The target is the Brix domain of Drosophila melanogaster probable ribosome production factor 1.

Target sequence: PKVLITFADNPVTKTRKFGLELSRIFPNALVKIRNKSSVKKICKSAEREEFTDVVIVNEDRRKPNGLLVIHLPNGPTAHFKLSNVKLTSDIKRDHKEITKHRPEVILNNFTTRLGLTVGRMLGALFHHDPEFRGRRAVTFHNQRDYIFFRHHRYEFTKEGKRVKLRELGPRFTLKLRSLQEGTFD

Starting minibinder: MSSEEIVKKLLEEMKELLKRMKNGEDPSEILVEAHKAYEKSIDEIEARGEPNARELLKELHKGKHAVLKLYIQKVLFN

Backbone model:
Amino acid sequence: PKVLITFADNPVTKTRKFGLELSRIFPNALVKIRNKSSVKKICKSAEREEFTDVVIVNEDRRKPNGLLVIHLPNGPTAHFKLSNVKLTSDIKRDHKEITKHRPEVILNNFTTRLGLTVGRMLGALFHHDPEFRGRRAVTFHNQRDYIFFRHHRYEFTKEGKRVKLRELGPRFTLKLRSLQEGTFD
Amino acid sequence: MSSEEIVKKLLEEMKELLKRMKNGEDPSEILVEAHKAYEKSIDEIEARGEPNARELLKELHKGKHAVLKLYIQKVLFN
């Protein structure tokens, strides 16, 4: 996949930082300024540049509050409420640079007809061939129509019965507001 | 030990771990043991260097991924 990440117009610092952190999580993503373009215009331009998906981070009252995921060229499109956003800096003091390894993608409890579609859309933002040596995993955990996102590096110790889960961030919650078959019409 | 024997041994170990979990042992500890068993089997098969192991290793990595999925679900989202 090749993912275009952009924003509502004039995004605040937190919204921009969140989009930048998403671009480091998705294996092949670029962040671009919106320049007051309509979603339709963005999708048409992105299609010409061979993007497979468009992700738009919306905001309200100076904080990120929405995520629009559009599969190109003909959809589907999912609109999510975005909440509980914590940047990597909000989670840990001494954060390690995220390696370029393609992460494992964990999709929990996407079992209903709607859930399977949403899970496939979120999973499609990542490569089908994860690099397990990176020991990095992203999790979309679905529970009662809320999707909790986490990003970890994991290690299994030789001596212990425990796993060290080092949270890398960002952390956020999604709630599906609408799903449509087209891109944005 | 052949790659087939390694996989057979792994599958037998997975069956035993499942029995222990059904008998009330802590699922989080069982899942750690399962993940380690997958990693050991993958390491052993990779060390053999067989040219035809790629699809087998892909399937073993899928199994390891499923174990990690269950572990994260249990520990973080119970």

All structures and binding changes here are computed predictions, not laboratory measurements.

What does Q73K do to the binder's third helix, where Q73 touches target N108 and H141 and hydrogen-bonds to N109?

Prediction: Computed binding goes up slightly, and the mutation is kept. Lysine retains the contacts with target N109 and H141 but leaves N108, which does not explain the gain.

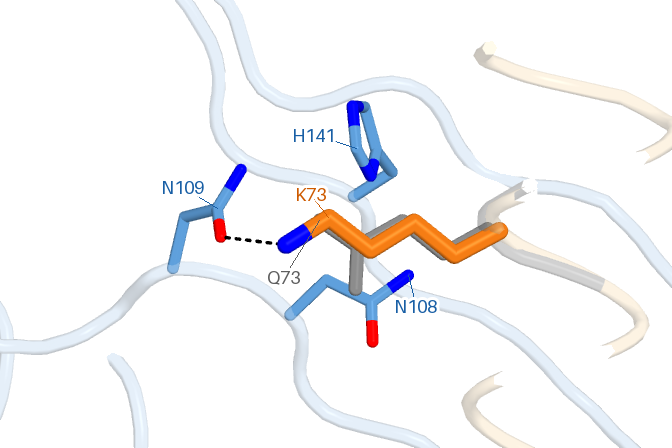
Q73K beside target N108, N109 and H141, with the old side chain gray, the new one orange and target residues blue. Each close-up shows one of several predicted models, with close polar atoms joined by dashes; the discussion ignores those that don't recur across predictions.

Binder H35, on the second helix, rests against target F156. How does H35Y fare?

Prediction: The mutant is predicted to bind more weakly and is dropped. Tyrosine still touches target F156 and adds a hydrogen bond to Y154, so its bulk may cost more than the bond repays.

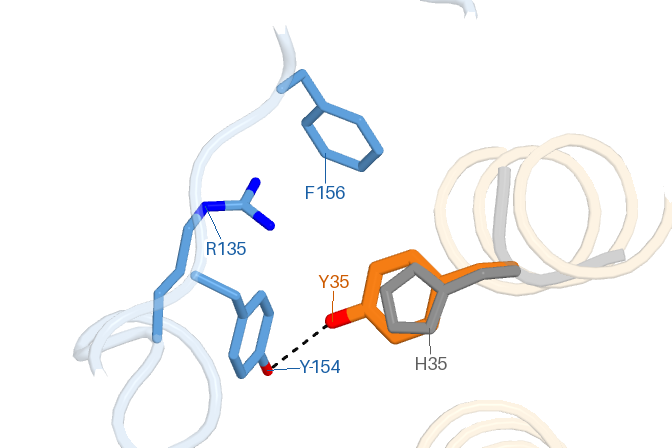
H35Y with target R135, Y154 and F156.

What happens with L68K, at a third-helix leucine lying against target I106 and Y154?

Prediction: Computed binding falls sharply, so leucine stays. The mutant cannot be placed reliably on the target, probably because burying a charge in this hydrophobic patch is costly.

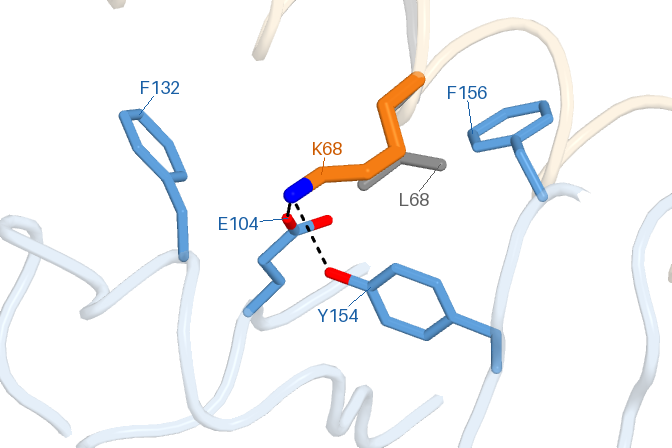
L68K, with the old binder overlaid on the new pose, near target E104, F132, Y154 and F156.

Binder H61 touches target F132, while binder E16 and L57 have no consistent target partner. What comes of E16R+L57V+H61M?

Prediction: The trio is expected to enhance affinity and becomes the best design so far. Of the three, only M61 contacts the target, again at F132. A flexible, nonpolar methionine may fit that ring better, though its contribution is not isolated.

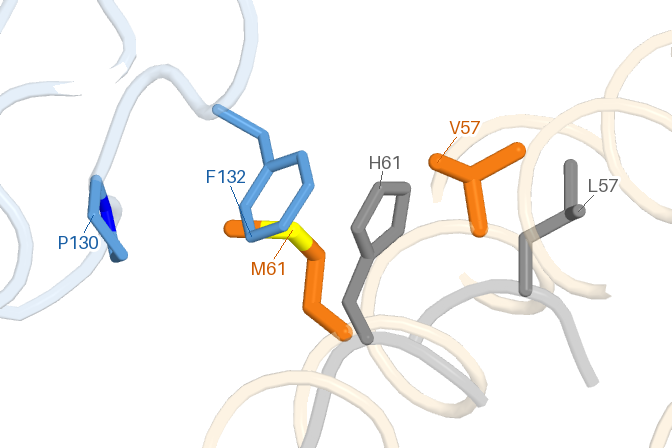
H61M and L57V near target P130 and F132.

What about Y71F+I72Q, where binder Y71 meets target V163 and L165, and binder I72 meets target I106, T139 and L165?

Prediction: Computed binding goes down, and the pair is discarded. Binder F71 keeps both partners, while Q72 hydrogen-bonds to target T139 but loses I106 and L165. That lost hydrophobic contact may matter, as may the two hydrogen bonds that binder H65 gives up.

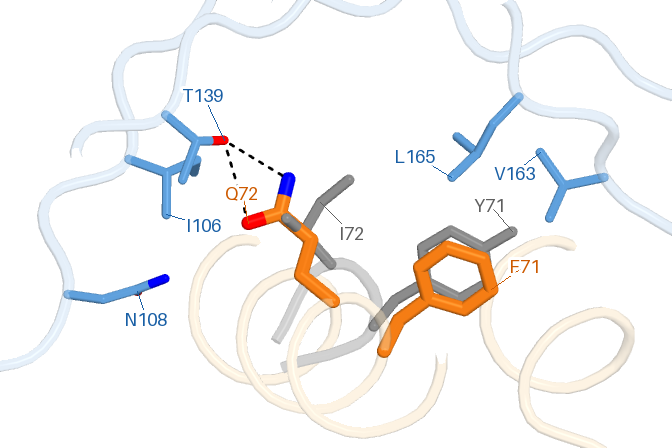
Y71F+I72Q among target I106, T139, V163 and L165.

Binder S28 hydrogen-bonds to the backbone of target V163, and binder K64 leans on target F132. How does S28L+K64R compare?

Prediction: This mutant is predicted to bind more tightly, and both mutations carry forward. The leucine touches target R162. The arginine stays against target F132, adding a salt bridge to E104 and a hydrogen bond to Y154. Its branched tip can serve several partners at once, a plausible source of the gain, although the leucine may contribute.

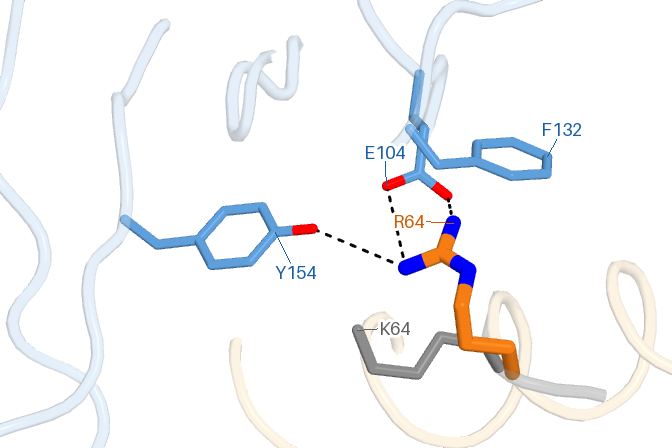
K64R with target E104, F132 and Y154.

What does H35Y+V75Y do, given that the histidine contacts target F156 and the valine target L165?

Prediction: It is expected to reduce affinity greatly and is set aside. Binder Y35 hydrogen-bonds to target R135 and Y154, and binder Y75 still touches target L165, but binder D43 and E46 lose their salt bridges to target R133. Two larger rings may shift how the helices sit.

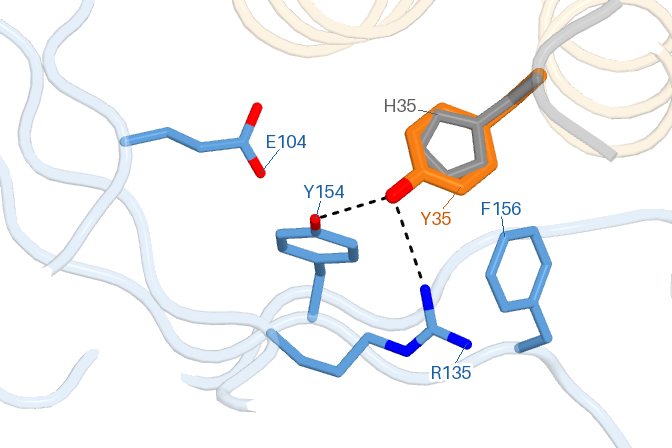
H35Y amid target E104, R135, Y154 and F156.

Binder M61 lies against target F132, whereas L18, on the binder's first helix, makes no lasting target contact. Where does L18Q+M61F lead?

Prediction: Computed binding edges up, making this the best design so far. The phenylalanine reaches target R133 as well as F132, while the glutamine remains uninvolved. A broad ring may cover this spot better, but neither mutation is tested alone.

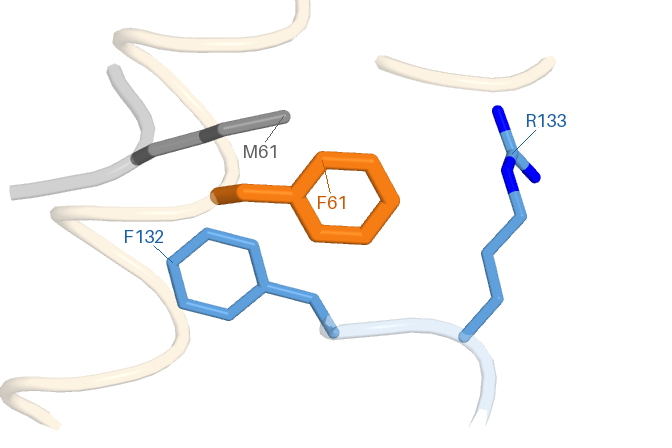
M61F beside target F132 and R133.

How about E46D+K62Y, where the glutamate forms a salt bridge with target R133 and the lysine only grazes target F132?

Prediction: Expected affinity is about the same, and the pair is not adopted. Aspartate preserves the bridge, and tyrosine settles against target F132. That ring already contacts binder F61, so further coverage may add little.

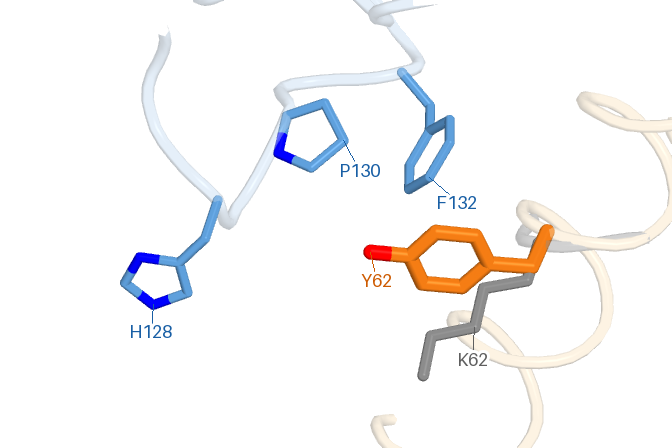
K62Y near target H128, P130 and F132.

Binder K69 touches target I106 and N108 and hydrogen-bonds to the L107 backbone. What follows from K69A?

Prediction: Computed binding hardly moves, and lysine stays. Alanine keeps only the contact with target I106. The lysine's hydrogen bond may be worth little more than the bonds to water it replaces.

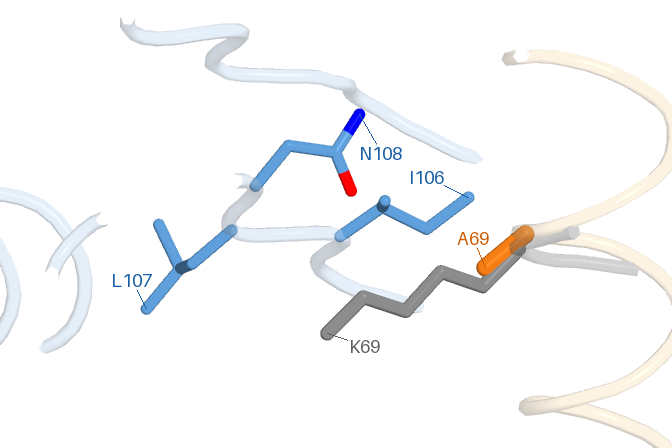
K69A alongside target I106, L107 and N108.

Binder V32 sits against target F156, K161 and R162, while binder R64 bonds to target E104, Y154 and the F132 backbone, close to the like charge of target R135. What does V32Q+R64I do?

Prediction: The mutant is predicted to bind far more weakly and is rejected. No reliable bound arrangement emerges. Making a hydrophobic contact polar and removing the arginine's bonds could each be responsible.

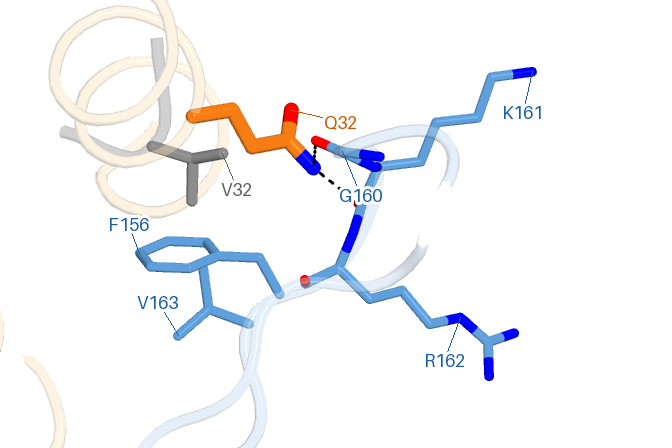
V32Q with target F156, K161, R162 and V163.

And K69Y+K73Q, which replaces one lysine contacting target I106, L107 and N108 and another contacting target N109 and H141?

Prediction: Computed binding drops steeply, so both lysines remain. Both new side chains hydrogen-bond to target N108, and the bonds to L107 and N109 disappear. Since alanine is tolerated at binder position 69 and glutamine is only slightly behind lysine at 73, tyrosine's bulk or the combination is the likelier cause.

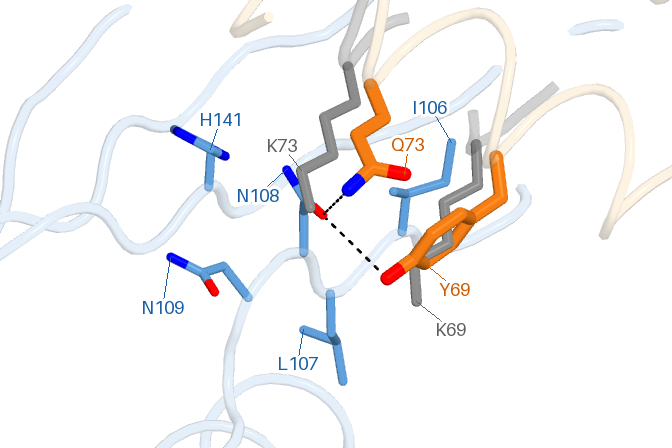
K69Y+K73Q facing target I106, L107, N108, N109 and H141.

What results from E33A+K69A, pairing a glutamate that has no regular target contact with the lysine beside target I106, L107 and N108?

Prediction: Expected affinity is essentially unchanged, and neither mutation is kept. Binder A33 finds no partner and A69 touches target I106, again suggesting that the long lysine is dispensable.

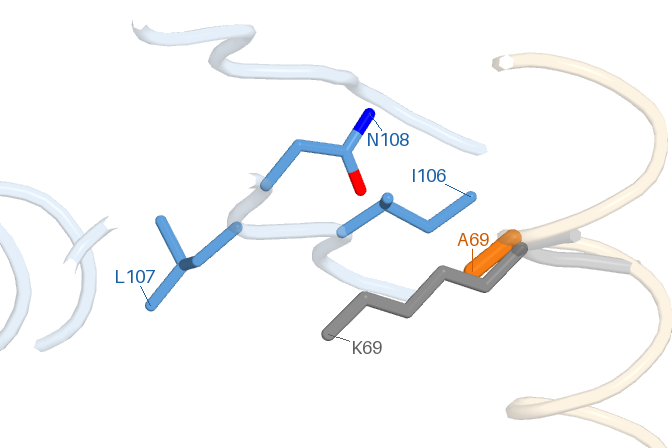
K69A next to target I106, L107 and N108.

Binder K62 just brushes target F132. What is the effect of K62Q?

Prediction: Computed binding holds about level, and the best design so far stands. Glutamine makes similarly faint contact, so charge seems unimportant at this peripheral position.

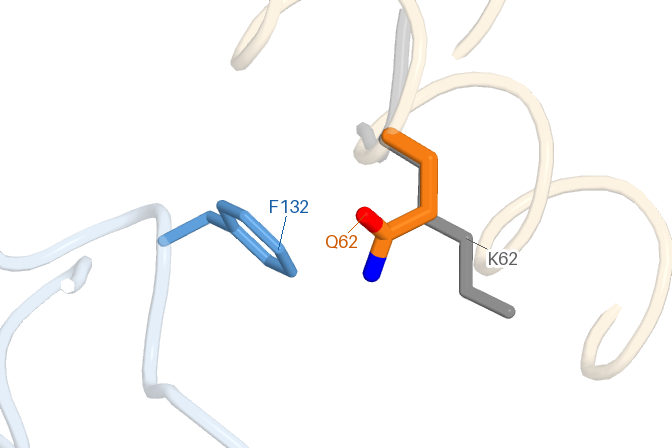
K62Q near target F132.

How does H35G+R54K fare, when the histidine rests on target F156 and the arginine has no persistent target contact?

Prediction: The pair is expected to enhance affinity and is carried forward. The lysine stays out of the interface and the glycine scarcely reaches target F156, but binder E39 and R64 now both meet that ring, and R64 also lies against target Y154. Removing the histidine may make room for them, though R54K cannot be ruled out.

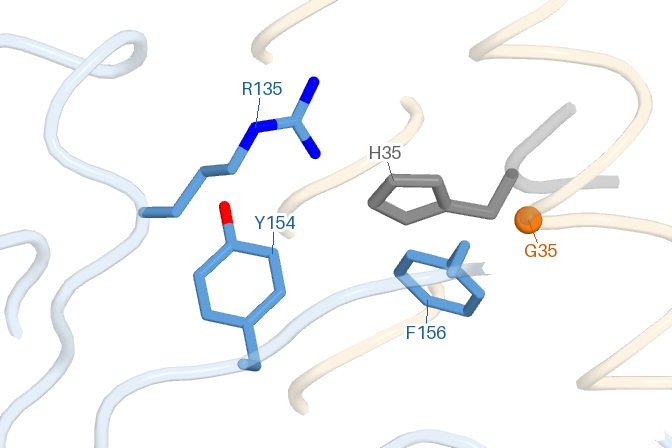
H35G with target R135, Y154 and F156.

Binder G35 only skims target F156, and binder E33 has no stable target partner. What happens with E33A+G35Y?

Prediction: Computed binding goes down, and the mutant is dropped. Tyrosine touches target F156 and hydrogen-bonds to R135, but binder E39 and R64 lose their contacts with that phenylalanine. E33A was part of a neutral pair earlier, so crowding by tyrosine is the likelier explanation.

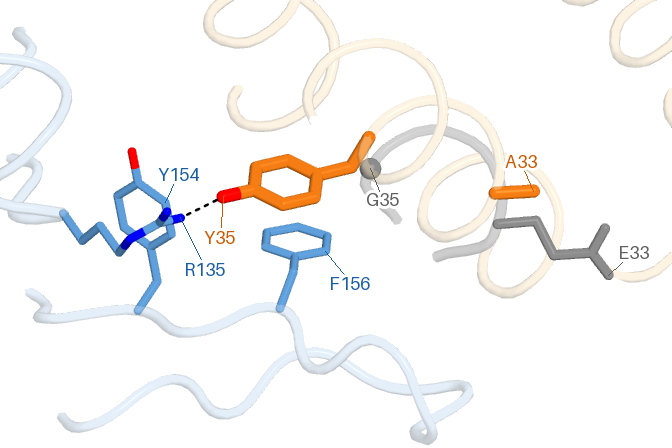
E33A+G35Y with target R135, Y154 and F156.

The best design overall carries E16R+L18Q+S28L+H35G+R54K+L57V+H61F+K64R+Q73K and is predicted to bind far more tightly than the start.

Final sequence: MSSEEIVKKLLEEMKRLQKRMKNGEDPLEILVEAGKAYEKSIDEIEARGEPNAKELVKELFKGRHAVLKLYIKKVLFN

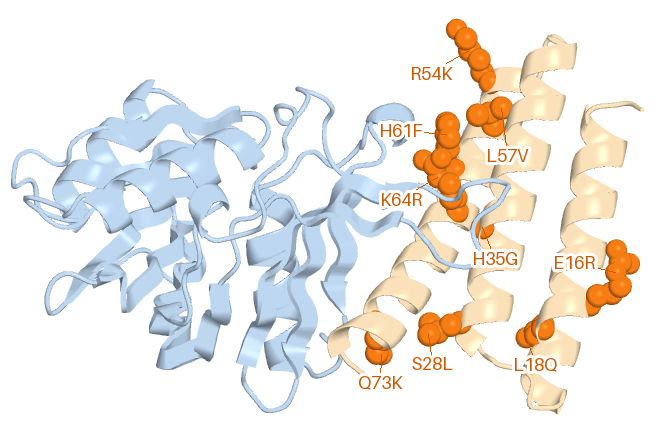
The final complex, with the target pale blue, the binder pale orange and side chains that differ from the start as orange spheres.

The predictions favor a binder whose third helix lays hydrophobic side chains along the target's strands: L68 against target I106 and Y154, Y71 and I72 against target L165, and F77 against target H141 and F148. Binder F61 covers target F132 and R133, while V32 on the second helix meets target K161 and R162.

Around these, the favored polar residues are arginine at binder position 64, reaching target E104 and Y154, and, by a small margin, lysine at 73, bonding to target N109. Acidic side chains at binder positions 39 and 46 pair with target R135 and R133. Binder position 35 appears best kept small, while 62 accepts several side chains and 69 accepts alanine. The preferences for glycine at 35, phenylalanine at 61 and arginine at 64 rest on combined mutations.

The predictions argue against lysine at binder position 68 and tyrosine at 35. Less certainly, because these come in pairs, they disfavor glutamine at 32 or 72, isoleucine at 64, and tyrosine at 69 or 75. On this surface, an extra hydrogen bond does not appear to make up for crowding or lost hydrophobic contact.